# Reading a nanobody interface with pseudouridine synthase

The target was pseudouridine synthase from Muribacter muris.

Target sequence: MKKSLVALAFLSASVFASSEPQVSQTIPQNAPVLRFGVVDTSNKIAQEVGLTYSIANKHHELCWTAFNLPFQMQNKVVEVFISPKAAQFTSAGATVAYSKDKKTHTITTMMPNRQETVGKCWRFDKNDPLGKYKVDIRVDDIIFPTQTFELVK

Starting nanobody, numbered sequentially along the chain: QVQLVESGGGLVQAGGSLRLSCAVSGRIDGIFTMGWFRQAPGKEREFVATIWAFGGRTLYADSVKGRFTISRDTAKNMVFLQMNSLKIEDTALYYCAVERGYDGFSSIIGEESAYWGQGTQVTVSS

Computed backbone of the complex, before any changes:
Amino acid sequence: MKKSLVALAFLSASVFASSEPQVSQTIPQNAPVLRFGVVDTSNKIAQEVGLTYSIANKHHELCWTAFNLPFQMQNKVVEVFISPKAAQFTSAGATVAYSKDKKTHTITTMMPNRQETVGKCWRFDKNDPLGKYKVDIRVDDIIFPTQTFELVK
Amino acid sequence: QVQLVESGGGLVQAGGSLRLSCAVSGRIDGIFTMGWFRQAPGKEREFVATIWAFGGRTLYADSVKGRFTISRDTAKNMVFLQMNSLKIEDTALYYCAVERGYDGFSSIIGEESAYWGQGTQVTVSS
């Protein structure tokens, strides 16, 4: 990554400044990006199917992946779910805090960074409230735009 | 019982092209990360390319960027590697790998969360 430096394709050997860390761009080519949505796992390779999670479909999972993260051994991942009604979230290895009305859950997990990427999936069932959810995801100091999905029957 | 079967390797002249295929079979679902790795004699296995289920996001080793393209066919459970402008240093045994995780492959090859094929030989001659 950080790649090294842009390669010069032609002979104008303009000296950029050097060095390793000094290449700048108005939009970093390796900027962190989040992909979020419902996947269907009925095929072997998972398939994106939008933002509507059907609890009747046993092959739906709500998943996200953050790409182009700085290299680290682990990342601190914080997910904040805002549910339409009081809910419950559990995640192995995570610390879960929730609001008094149980509509806001903050799930904190230390996750391994692999290939500059972190990701996670959630399953929902009949005990989870139907309706629109908001999800905020932060990886270390990187805050991604708020995501929304809808849980339906 | 998961099996990954690579094909499409062979002998090719430098500058030529090959397309590798990897068929995924057996009792597995929820594959979110797919990739190709290679190992030349006397060297450690190295990363070549990864494709994630989300939006076809890809990552390539610097040594193959611009020459190799990873892709997949979700309906057929296939992963592909199109290799163009082949060089002698691309000679290696090429392995397909898949994982149910979303966070890429471990830097330590052979972790239990990933499934590996047996490899297909690519030999590039001058």

All structures and binding outcomes here were predicted by computation, and none was measured.

## Glycines in and around the binding loops

The first mutant, G30Y in the binder's CDR1, ranked far worse than the starting design. G30 had shared a backbone hydrogen bond with target K44, and with tyrosine there the binder could not be placed reliably. The loop may have needed glycine's small size or backbone freedom.

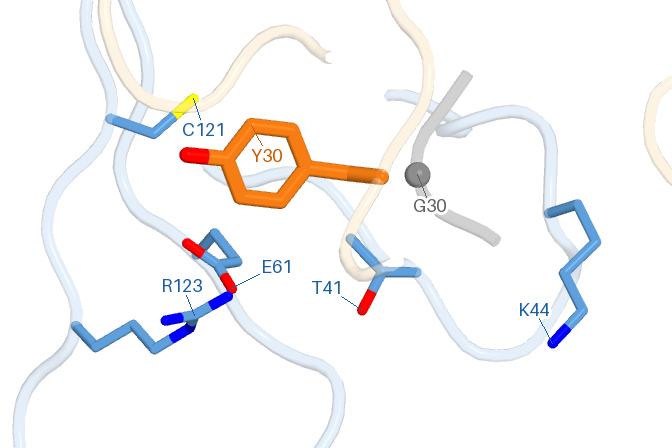
G30Y is shown near target T41, K44 and E61, with the old side chain gray, the new one orange and target residues blue. The close-ups each come from a single predicted structure, whose polar contacts are dashed; the discussion ignores those that don't recur across predictions.

G55V, in CDR2, was predicted to be strongly deleterious. The glycine backbone had hydrogen-bonded to target E48, whereas the mutant had no dependable binding mode. A branched valine plausibly strained this turn.

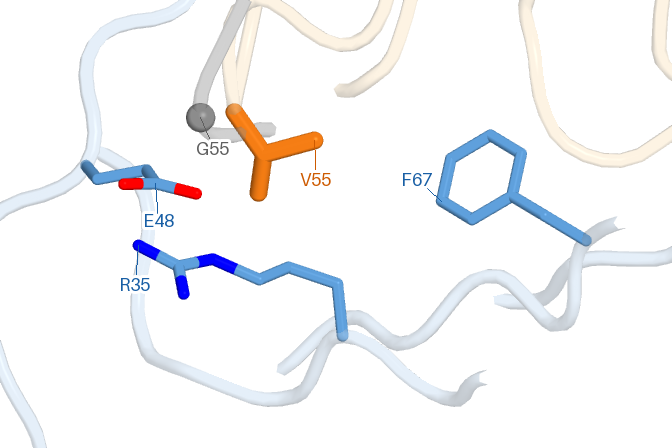
G55V is overlaid on the earlier pose, beside target R35, E48 and F67.

Pairing M34I in CDR1 with G104L in CDR3 had a large negative predicted effect. M34 had rested against target I45, while G104 had only grazed target R114 and Q115. The new complex was too uncertain to interpret, and neither swap could be blamed separately.

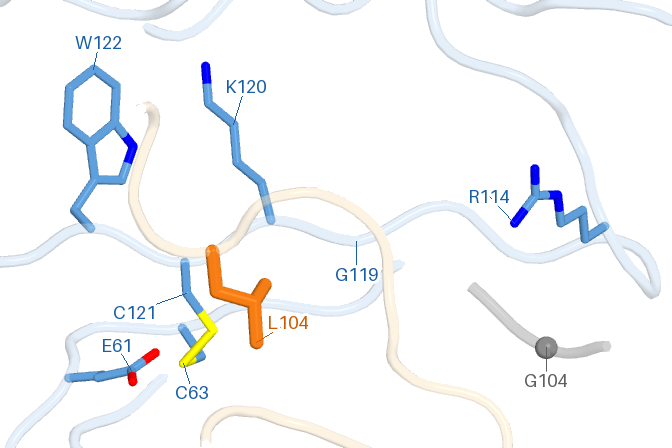
G104L is laid onto the earlier pose, near target C63, R114 and G119.

G30E in CDR1 with F54Y in CDR2 was computed to be highly unfavorable. F54 had nestled among target R35, V39, E48, C63, W64 and T65, and the mutant found no convincing fit. An added hydroxyl might have crowded that pocket, although losing G30 could have been enough.

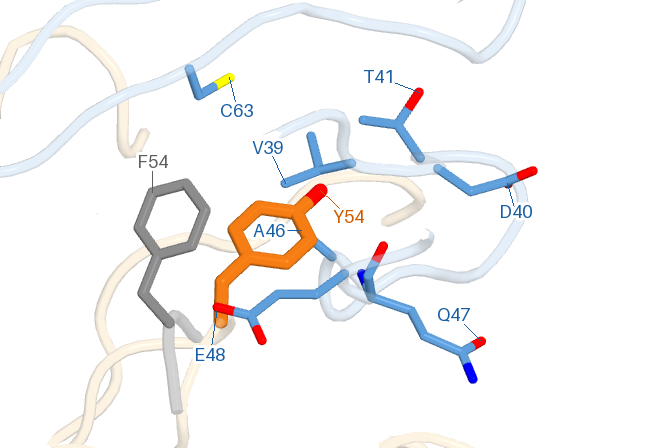
F54Y is superimposed on the earlier pose, among target V39, A46, E48 and C63.

## CDR3 and the target loop around R114

The CDR3 swaps E99D and I109P together ranked better, and both were carried forward in the best design so far. E99 had formed a salt bridge with target R114, but the shorter D99 made no lasting target contact, and neither did either residue at 109. The contacts did not explain the gain. Proline might have steadied the loop, but neither swap was tested alone.

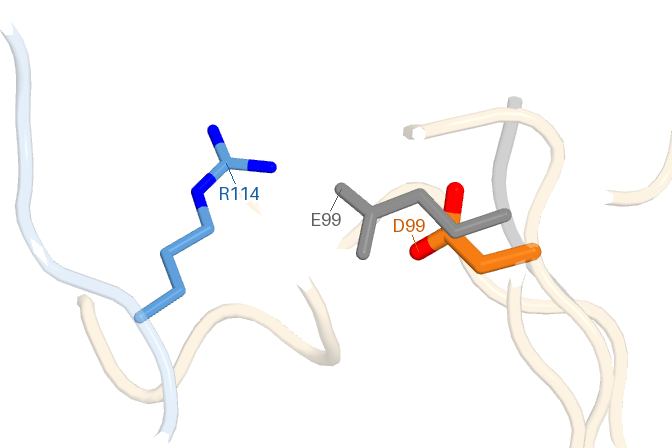
E99D is shown with target R114.

On that background, T50I in CDR2 plus S106V in CDR3 was expected to give a much weaker binder. I50 still touched target Q115 but lacked the hydroxyl with which threonine could hydrogen-bond to it. V106 lay against target R114 as serine had, while binder F105 lost its packing against Q115. Nonpolar side chains seemed a poor match for this polar patch.

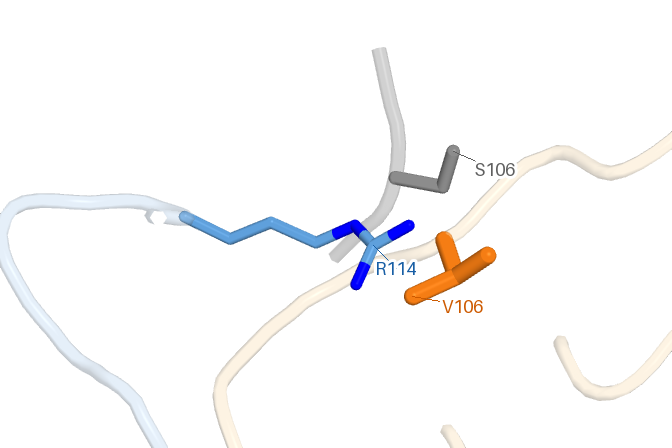
S106V appears beside target R114.

G26Y in CDR1 combined with S106G ranked far worse than the best design so far. The G26 backbone had hydrogen-bonded to target K44, and S106 had leaned on target R114. Two separate parts of the interface changed at once, and no trustworthy complex emerged to show which mattered.

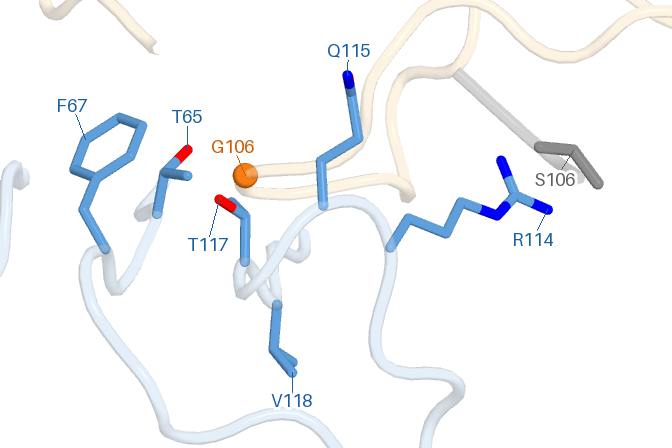
S106G is overlaid on the earlier pose, near target R114, Q115 and T117.

For S106T alone, the predicted effect was strongly negative. Serine had sat against target R114, but the threonine mutant could not be positioned with confidence. Because threonine keeps the hydroxyl, its extra methyl group was the likely difficulty.

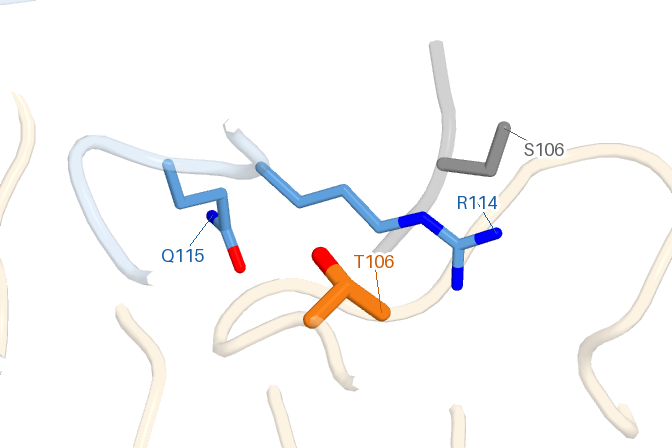
S106T is laid onto the earlier pose, with target R114 and Q115.

## Target K44 to A46, and binder position 106

A53V in CDR2 was predicted to be beneficial and joined E99D and I109P in the best design so far. Valine kept alanine's contact with target A46, and binder I31 gained one with target I45. A somewhat larger hydrophobic side chain probably tightened the fit along this nonpolar stretch.

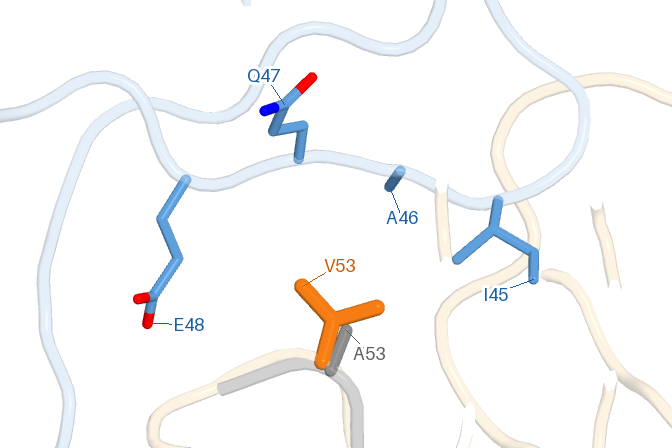
A53V is shown alongside target I45, A46, Q47 and E48.

The next mutant combined G30E with S106P and ranked far worse. G30 had by now made backbone hydrogen bonds with target N43 and K44, and S106 still met target R114. No reliable arrangement survived the swaps, either of which could have restricted the shape of its loop.

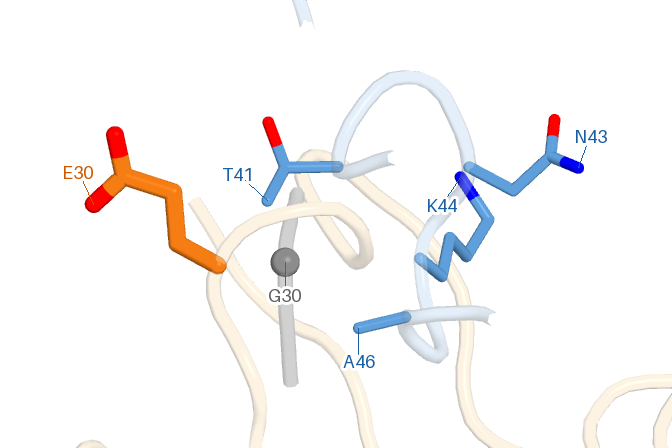
G30E is superimposed on the earlier pose, near target T41, N43 and K44.

S106T, tried again with V53 present, was computed to be unfavorable. T106 preserved the contact with target R114, but binder F54 lost touch with target W64. The penalty was milder than before, and the loss in CDR2 suggested that a small change in CDR3 could spread across the interface.

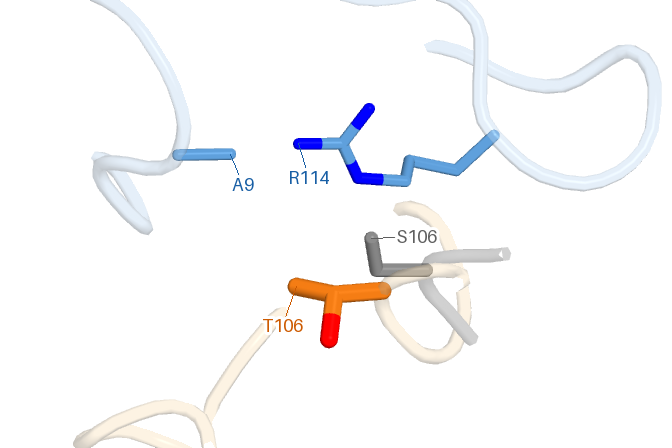
S106T is drawn with target A9 and R114.

## The aromatic patch and its borders

G56E in CDR2 with G101R in CDR3 was predicted to be severely deleterious. Neither glycine had held a steady contact with the target, yet the mutant had no credible placement. These positions may have mattered through loop shape or nearby charge.

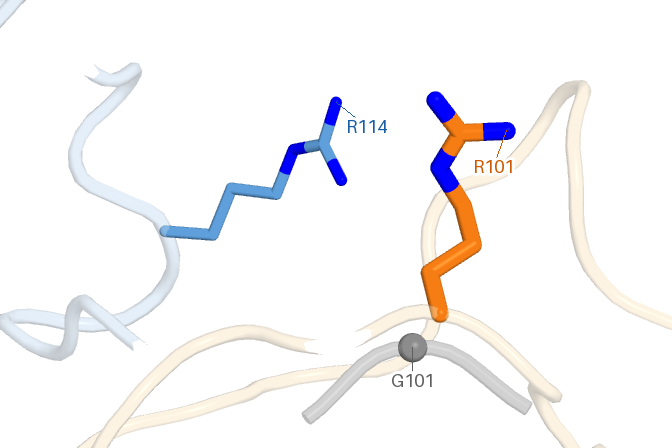
G101R is overlaid on the earlier pose, beside target R114.

The mutant carrying F32Q in CDR1 and F54Q in CDR2 was expected to be a far weaker binder. F32 had covered target V39 and C63, while F54 had reached those residues along with R35, F36, E48, W64, T65 and F67. Neither glutamine kept a stable contact, the binder shifted, and its D103 lost the salt bridge to target R114. Polar amides apparently could not replace the pair of rings on this largely hydrophobic surface.

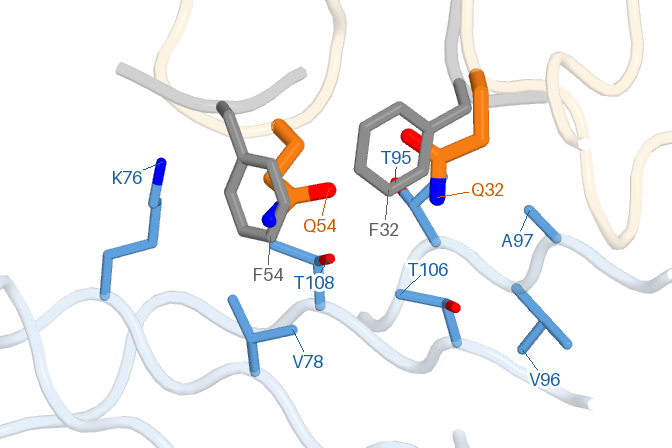
F54Q and F32Q are shown with the old binder laid onto the new pose, near target K76, V78, T95 and T106.

W52H in CDR2 ranked worse. Tryptophan had spanned target F67, Q115 and T117, whereas histidine touched T65 and F67. The binder moved, gaining framework contacts with target K44 and I45 but losing the hydrogen bonds from its G30 to target N43 and its T50 to target Q115. The larger ring probably helped hold the binder against the Q115 loop.

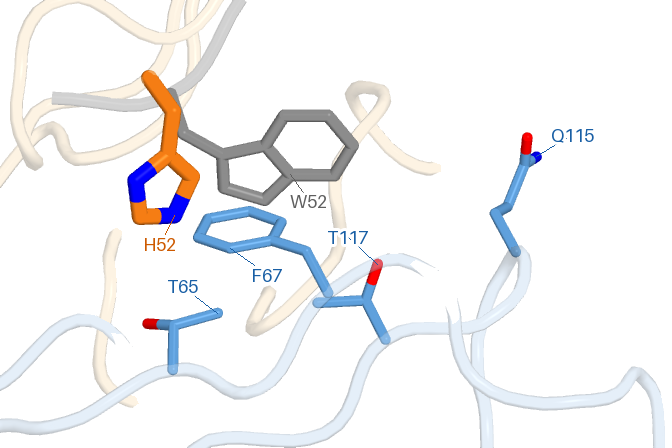
W52H appears among target T65, F67, Q115 and T117.

By itself, G101R had a large negative predicted effect. Arginine reached target R114, where glycine had made no lasting contact, but the same G30 and T50 hydrogen bonds disappeared and binder F54 left target F67. Bringing positive charges together, or losing glycine's flexibility, may have cost more than the new contact offered.

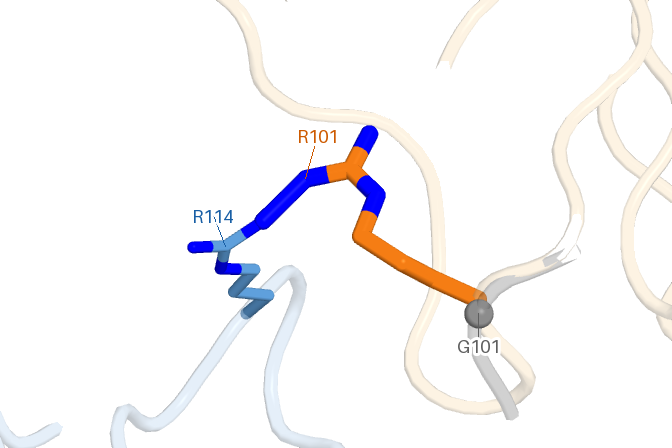
G101R is shown next to target R114.

G56E with S106T was computed to be highly unfavorable. Position 56 still had no steady target partner, and T106 remained against target R114. However, the binder shifted, G30 lost its bonds to target N43 and K44, and I31 parted from target I45. Since S106T alone had cost less on this background, G56E probably added to the damage.

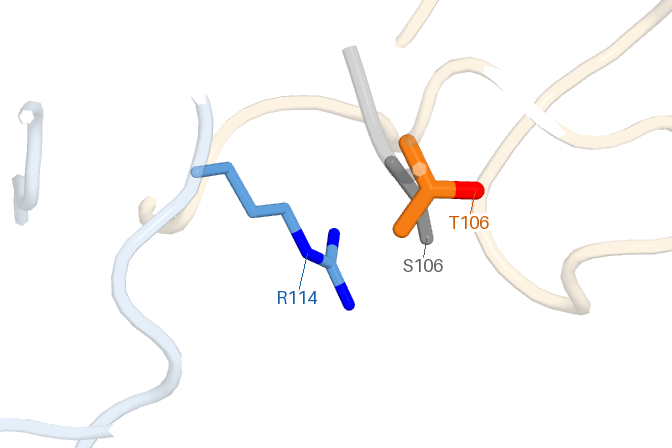
S106T is pictured with target R114.

Combining W52H with G56E ranked far worse. H52 again contacted target T65 and F67 in a shifted complex, and E56 formed a new salt bridge with target R35. Binder R57 traded its contact with target V33 for a hydrogen bond to target N68. The penalty exceeded that of W52H alone, suggesting that the salt bridge did not repay the loss of glycine.

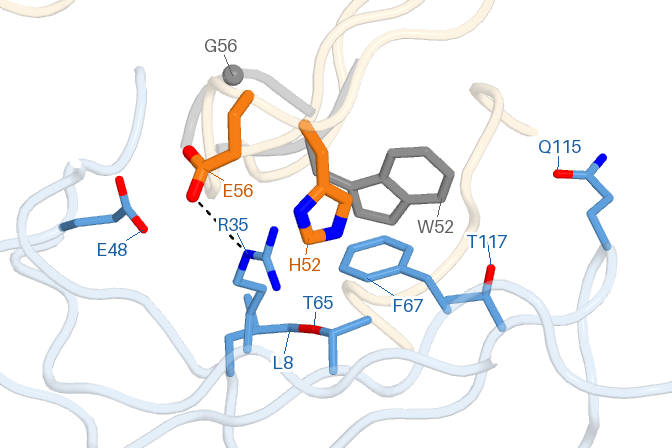
W52H and G56E are shown with target R35, T65, F67 and Q115.

## What the target wants from a binder

The best design overall carried A53V, E99D and I109P. It ranked far better than the start, and its interface was predicted with confidence.

Final sequence: QVQLVESGGGLVQAGGSLRLSCAVSGRIDGIFTMGWFRQAPGKEREFVATIWVFGGRTLYADSVKGRFTISRDTAKNMVFLQMNSLKIEDTALYYCAVDRGYDGFSSIPGEESAYWGQGTQVTVSS

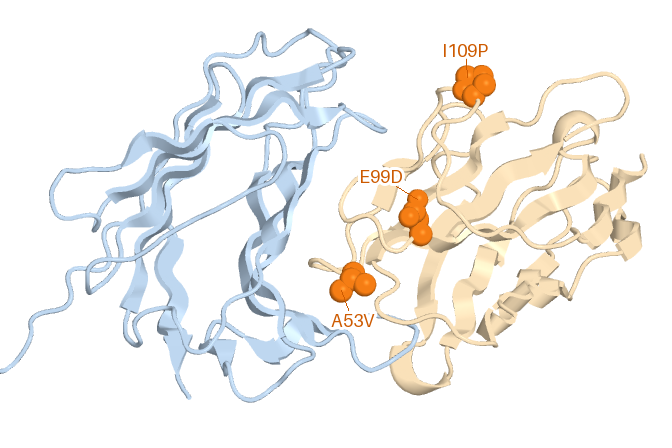
The whole final complex is shown with the target pale blue, the binder pale orange and the side chains that differ from the start as orange spheres.

The predictions favored large aromatic side chains at binder positions 32, 52 and 54, spread over the target strands bearing V39, C63 and F67, with valine at 53 against target A46. They also favored a CDR1 backbone able to hydrogen-bond to target N43, K44 and A46, with hydrophobic I31 and M34 beside target I45.

Around target R114 and Q115, the preferred design was polar. Binder D103 and E111 supplied salt bridges, T50 a hydrogen bond, and S106 a small, unbranched side chain. D99 and P109 were supported only as a pair.

The predictions argued against replacing binder G30, G55, G101 and probably G56 with the larger residues tried, against enlarging S106, and against exchanging the aromatic anchors for smaller polar groups. A new contact did not help when it came at the expense of the existing fit.